# Editing a minibinder against hypoxanthine phosphoribosyltransferase

The target was hypoxanthine phosphoribosyltransferase from Micromonosporaceae.

Target sequence: MDADHVADDLESVLLTEDQIRARVQAVAAEIGKDYADRDIVLVGVLGGAATFTVDLARALESQVEIDWMAIRSYTTGKRASGSVRLLKDLDLDIADRDVIIVETVIQTGLTMSWLIANLRQRGPASIAVAALLRKPDTPEFGVPTYIGFDVPDGLIVGYGLDYRGHYRNLRCAAVLAPHTVR

Starting binder: EEEEMTEEEREEEIEFLVDLLEDMFWYYYLISGGKASFEEALELALKELNLEKNPFAPKVAKRFREIFEENR

In silico complex, binder last:
């Protein structure tokens, strides 16, 4: 979906489709340089990761397998408890595999930190992180980290990111207008 | 031991599961080149997430269908 279709819902277009496409190619090239001919397992973190995971996989020249994880964290909000619940685990065995965990946006980094710790216990050859977007004040993960864009705080939609099931197929990344967020 | 969920907690769980389902549906739609039918992509997404056995599955699927129709 083009941004013009929902222009009244948006405060601004943060990143155009062309900017995202060019950056995804550049990130894939960085990964390709570091991984050379090694086969890669991409682990997409569900809740917005489908678009970036697919586009990254299609931009990589290495053999790629795709798997998915979903976790629910109770570290924020009214019911914050610090617990994490694993809702979808990997189908693949990642022992001795080169793994890249893929998120579209890293906000606090708590999900990513938990996943790195969990996956390390399974004996992969390596773990890295790729994210299209990084919010301010995210932690360092202690593994190779590939970031598309550093972005400000705010509710970002598009490129797989939704607001209440809307805007996920927007080809850009955009900030919702205040009247839309209600 | 079974813990009862409040109505708010139940709605939050359903919204979270809908978000996962929609993301997985979108994956299957994308890899088909946009040619998968809604029902084909939904069935694959439900199966991938093992949501067929989830007690919230009927409500999650219904809410996802409503969102999909709103976005048409």
């Amino acid at each position: 979906m083009d941004a013009d279709h929902v222009a009244d819902d948006l405060e601004s277009v943060l990143l155009t489709e062309d900017q995202i496409r060019a950056r995804v190619q550049a990130v894939a090239a960085e990964i390709g340089k570091d991984y050379a001919d090694r086969d890669i397992v991409l682990v997409g973190v569900l809740g917005g990761a489908a678009t970036f995971t697919v586009d990254l996989a299609r931009a990589l020249e290495s053999q790629v397998e795709i798997d998915w994880m979903a976790i629910r964290s109770y570290t924020t909000g009214k019911r914050a408890s610090g617990s994490v619940r694993l809702l979808k685990d990997l189908d693949l065995d990642i022992a001795d595999r080169d793994v890249i965990i893929v998120e579209t946006v890293i906000q606090t980094g708590l999900t990513m930190s938990w996943l790195i710790a969990n996956l390390r216990q399974r004996g992969p050859a390596s773990i890295a992180v790729a994210a299209l977007l990084r919010k301010p004040d995210t932690p360092e993960f202690g593994v190779p980290t590939y970031i598309g864009f550093d972005v400000p705080d705010g509710l970002i939609v598009g490129y797989g990111l939704d607001y209440r099931g809307h805007y996920r197929n927007l080809r850009c990344a955009a900030v919702l207008a205040p009247h839309t967020v209600r | 031991e079974e813990e009862e969920m409040t109505e708010e907690e139940r709605e939050e769980e359903i919204e979270f599961l809908v978000d996962l389902l929609e993301d997985m549906f979108w994956y299957y739609y994308l890899i088909s080149g946009g040619k998968a039918s809604f029902e084909e992509a939904l069935e694959l997404a439900l199966k991938e997430l093992n949501l067929e056995k989830n007690p919230f599955a009927p409500k999650v699927a219904k809410r996802f269908r409503e969102i999909f129709e709103e976005n048409r």

All structures and binding effects here were computed, not measured.

## D19→S/Y27→F

On the binder's first helix, D19 formed a salt bridge with target R168, and Y27 lay against target V54 and W68. The edits were predicted to weaken binding and were dropped. F27 added target I66 to its neighbors, but S19 only grazed R168, so the lost bridge may have mattered.

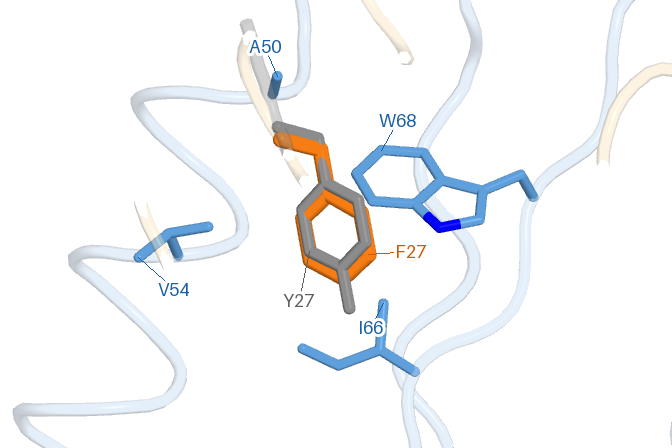
Y27→F with target V54, I66 and W68, showing the old side chain in gray, the new in orange and target residues in blue. Each close-up shows one of several predicted models, with close polar atoms joined by dashes; some don't hold up in repeat predictions, and the text doesn't count them.

## T6→W/N71→L

Binder loop residue T6 had no lasting contact, while N71, on the third helix, hydrogen-bonded to target H166 and the G165 backbone. This candidate was also predicted to weaken binding. W6 gained nothing, and L71 still touched H166 but could make neither hydrogen bond, a plausible cost.

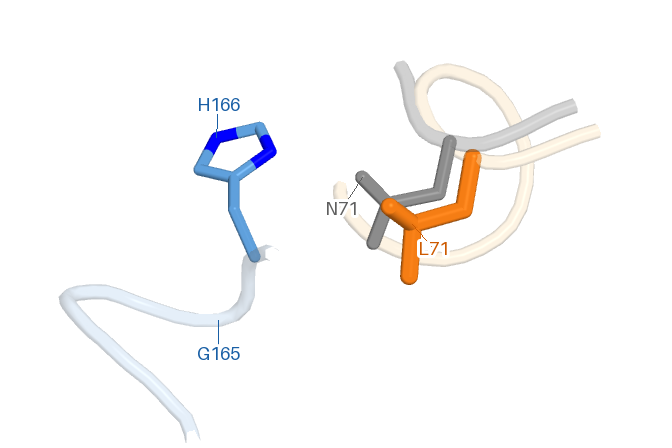
N71→L with target G165 and H166.

## W26→L/E48→K

Binder W26 hydrogen-bonded to target T51 and rested against R168 and N169. On the second helix, E48 paired with target K88 but sat near the acidic D67 and D91. Predicted to be advantageous, this candidate became the incumbent. L26 nestled against target A50, and K48 bridged to D91, though close to K88. Lysine may have suited the mostly acidic patch, but neither edit was tested alone.

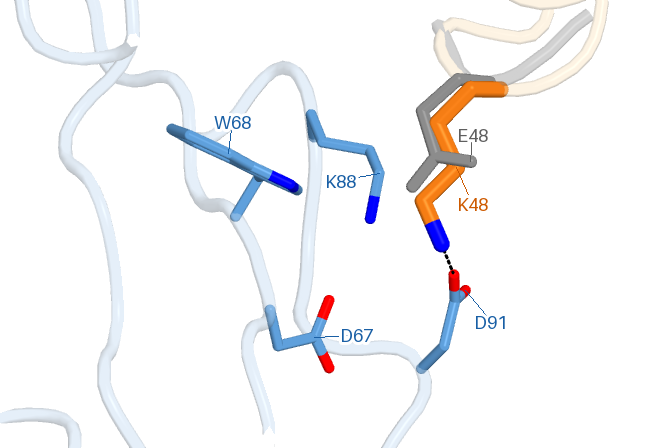
E48→K with target D67, K88 and D91.

## F16→W/D19→N

Binder F16 lay against target R72 and L87, and D19 bridged to target R168 while uncomfortably near D162. The pair was predicted to strengthen binding and was carried forward. The larger W16 ring also reached target I71, and neutral N19 hydrogen-bonded to R168 without repelling D162. Either change could have helped.

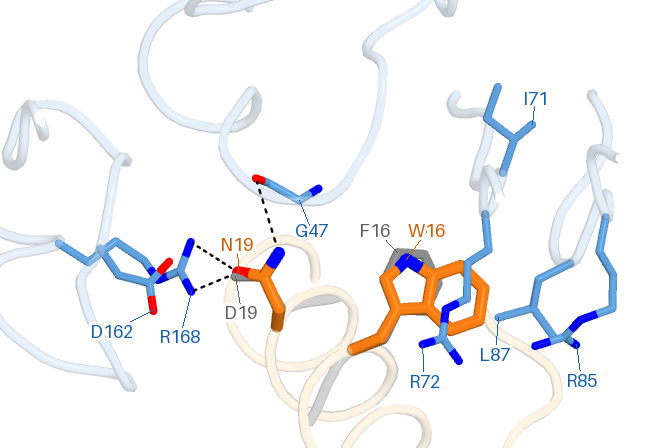
F16→W and D19→N with target I71, R72, L87, D162 and R168.

## M5→F/E22→K

Binder loop residue M5 brushed target R79, and E22 bridged to target R168 near D162. The prediction was for much weaker binding, so the incumbent stayed. F5 settled against R79, while K22 paired with D162 but faced the like charge of R168. That repulsion may have contributed, as may the loss of third-helix contacts with target G165 and H166.

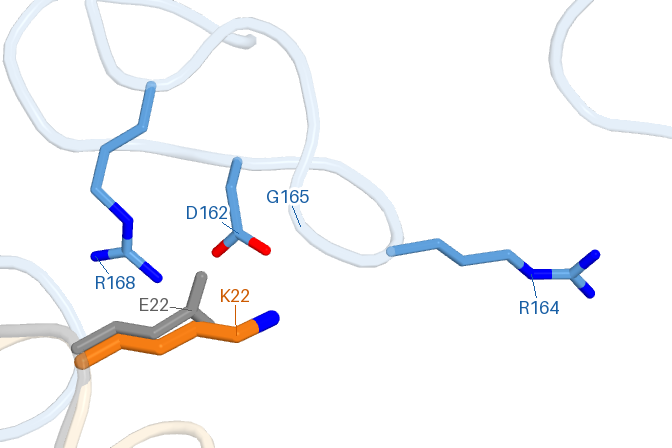
E22→K with target D162 and R168.

## W16→D/D23→E

Binder W16 covered target I71, R72 and L87, while D23 hydrogen-bonded to the target backbone from G47 to A50. Replacing both was predicted to be severely damaging. No reliable bound arrangement emerged, leaving the new contacts unknown. Removing a large ring and lengthening a closely fitted carboxylate were both plausible causes.

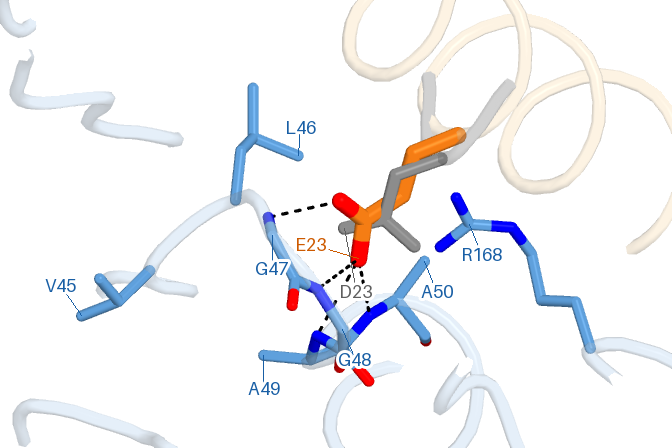
D23→E with target G47, G48, A49 and A50.

## E13→Q/E22→R

Binder E13 formed salt bridges with target R72 and R85, as E22 did with R168. These edits were predicted to weaken binding sharply. The binder could not be placed with confidence, but exchanging two acids for a neutral and a positive residue probably suited those arginines poorly.

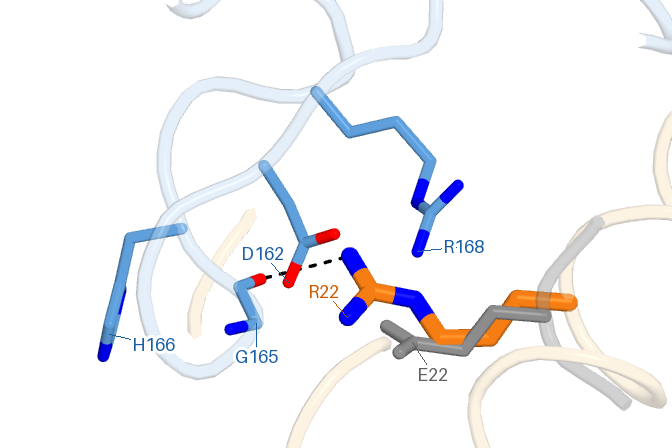
E22→R with target D162 and R168.

## E3→D/N19→M

Binder E3 lay in a loop without persistent contacts, and N19 touched target G47 and hydrogen-bonded to R168. Binding was predicted to weaken, and the incumbent remained. D3 stayed unengaged, while M19 kept the G47 contact but lost the hydrogen bond, the likelier explanation.

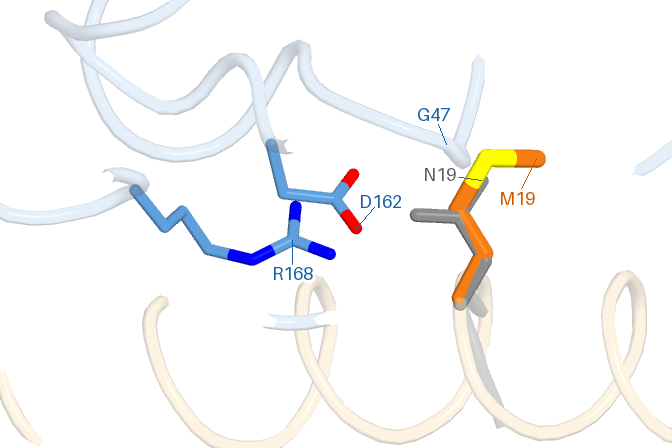
N19→M with target G47 and R168.

## E22→Q/F25→I

Binder E22 still paired with target R168 beside the acidic D162, and F25 had no steady target partner. This candidate was predicted to strengthen binding and became the incumbent. Q22 hydrogen-bonded to both R168 and the target's G165 backbone, which binder N71 released, and I25 remained off the interface. An uncharged amide probably suited a spot flanked by opposite charges, though I25 may have contributed indirectly.

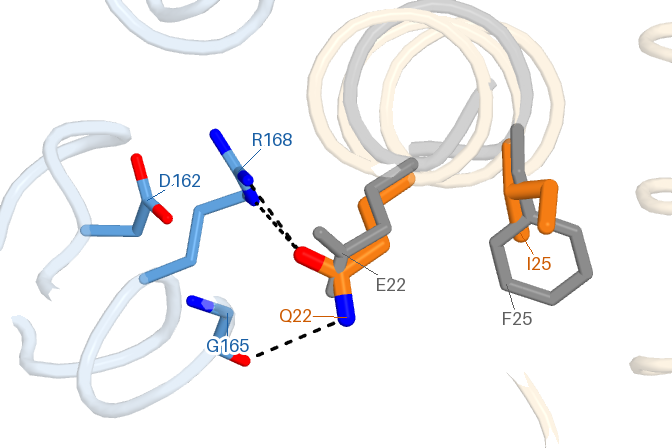
E22→Q and F25→I with target D162, G165 and R168.

## M5→F/M24→V

Binder M5 now rested on target R79, and M24 spanned target L46 and W68. The candidate was predicted to be strongly damaging. F5 kept the R79 contact, but the shorter V24 no longer reached W68, possibly leaving a hydrophobic gap. F5 had now appeared in two poor candidates and could have shared the blame.

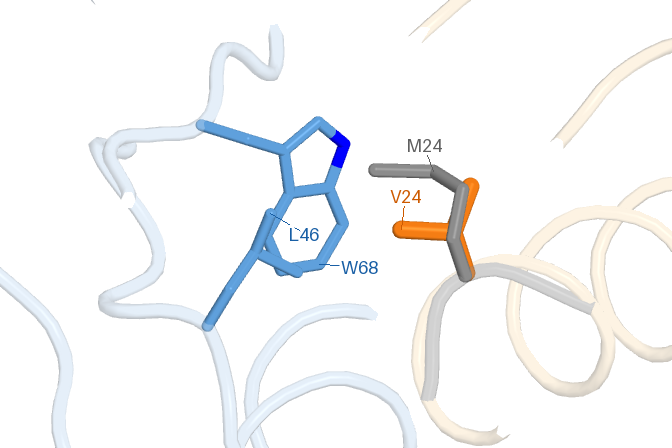
M24→V with target L46 and W68.

## L20→I/Q22→H

Binder L20 sat against target L46 and A70, and Q22 linked target G165 and R168. Weaker binding was predicted, so neither edit was kept. I20 additionally touched target L87, whereas H22 held R168 but lost G165. Although binder N71 regained its G165 hydrogen bond, the rigid histidine ring may have fitted less well than glutamine.

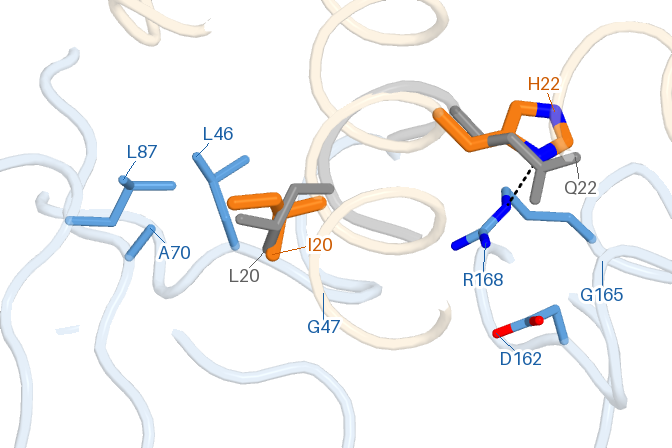
L20→I and Q22→H with target L46, L87, G165 and R168.

## N19→F/Y27→S

Binder N19 hydrogen-bonded to target R168, and Y27 covered target V54, I66 and W68. Together the edits were predicted to be highly damaging. No dependable complex was obtained. Phenylalanine could not supply the hydrogen bond, and serine was presumably too small to cover the hydrophobic patch.

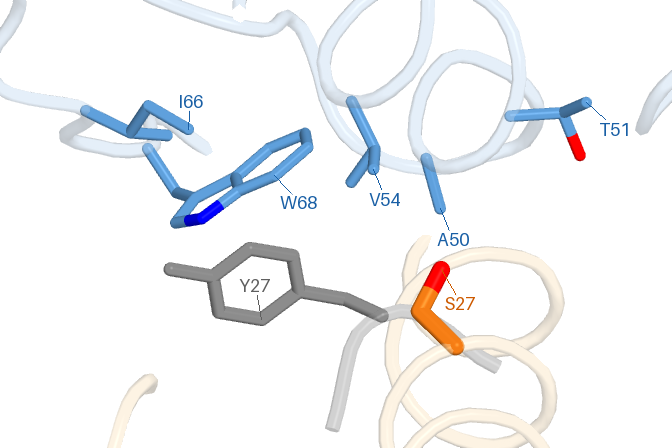
Y27→S, laid onto the earlier design's pose, with target V54, I66 and W68.

## E12→K/E13→Y

Binder E12 and E13 both bridged to target R72, and E13 also to R85. Predicted binding weakened greatly. The binder shifted, leaving K12 without a partner and Y13 hydrogen-bonded to target Y163 and lying against R164 and R182. These new contacts apparently could not replace the salt bridges that had helped position the helix.

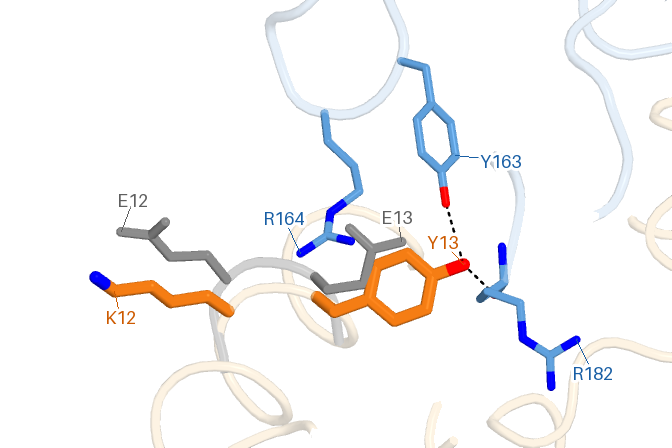
E13→Y and E12→K with target Y163, R164 and R182, the old binder laid onto the new pose.

## E3→R/E13→Q

Binder E3 only skimmed target R79, while E13 engaged target R72 and R85. This pair too was predicted to weaken binding substantially. R3 found no stable contact, and Q13 scarcely reached R72. Every candidate that removed the charge at position 13 fared much worse, suggesting that it mattered, although each carried a second edit.

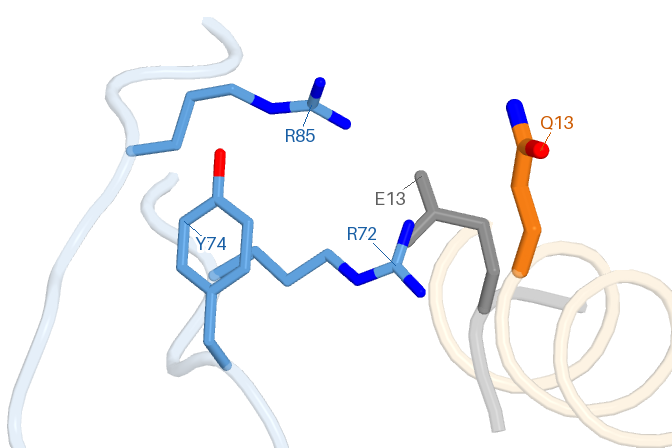
E13→Q with target R72 and R85.

## M24→L/R63→K

Binder M24 lay across target L46 and W68, and R63, on the third helix, made glancing contact with target R164. These conservative edits were predicted to be very damaging. L24 kept both neighbors and K63 lost only that marginal contact, so the contacts did not explain the result.

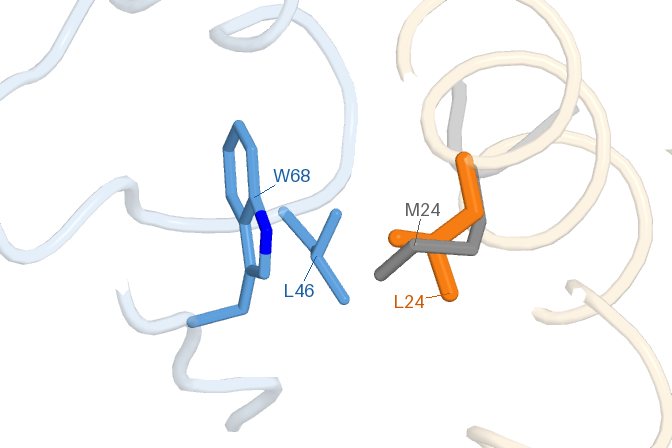
M24→L with target L46 and W68.

## D23→Q/I67→L

Binder D23 hydrogen-bonded to the backbone of target G47 through A50, and I67, on the third helix, touched target G165. The edits were predicted to weaken binding severely and were discarded. L67 kept its contact. Q23 bonded to the backbone of target A49, A50 and G160 but no longer to G47 or G48, and binder Q22 lost its G165 hydrogen bond. Backbone NH groups often cradle an anion, and the poor result with E23 suggested that length mattered too.

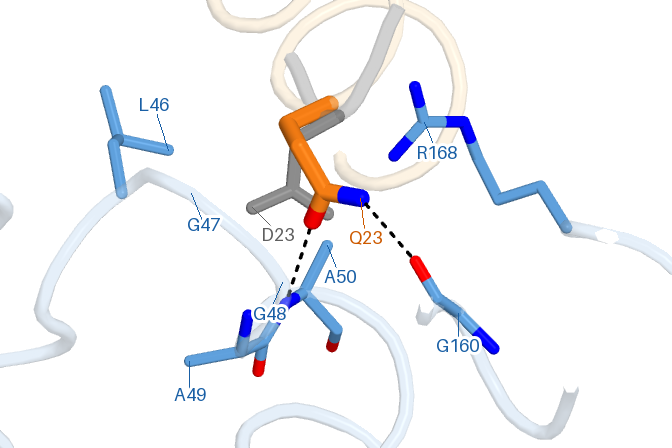
D23→Q with target G47, G48, A49, A50 and G160.

## The best design

The best design carried F16→W/D19→N/E22→Q/F25→I/W26→L/E48→K. It was predicted to bind far more strongly than the starting binder, with a confidently modelled interface.

Final sequence: EEEEMTEEEREEEIEWLVNLLQDMILYYYLISGGKASFEEALELALKKLNLEKNPFAPKVAKRFREIFEENR

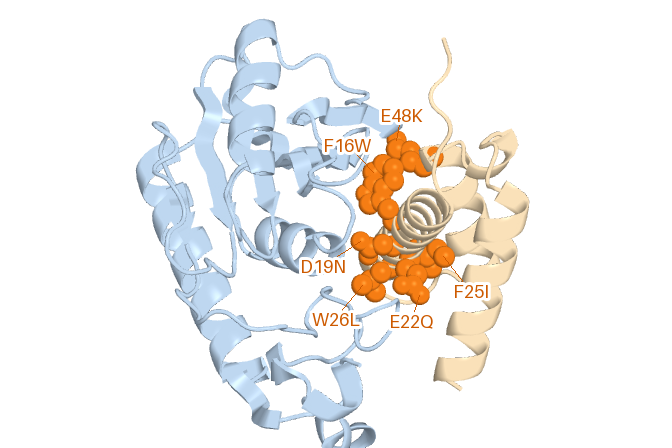
The final complex, with the target pale blue, the binder pale orange and side chains that differ from the start as orange spheres.

## What this target wants from a binder

Because edits came in pairs, the preferences at single positions were inferences. The predictions favored a first helix anchored by D23 against the target's G47–A50 backbone, with acidic E12 and E13 facing the target's R72/R85 patch. Between target D162 and R168, they favored neutral amides, N19 and Q22.

The favored hydrophobic face placed a large ring, W16, over target I71, R72 and L87, with L20 and flexible M24 against target L46, L26 against A50, and aromatic Y27 over V54, I66 and W68. On the other helices, the preferred designs had K48 beside target D91 and polar N71 at H166.

The predictions argued against lengthening binder residue 23, removing the charge at 13, putting a positive charge at 22, or losing the R168 hydrogen bond at 19. They also disfavored small polar residues at 16 and 27 and branched replacements for M24.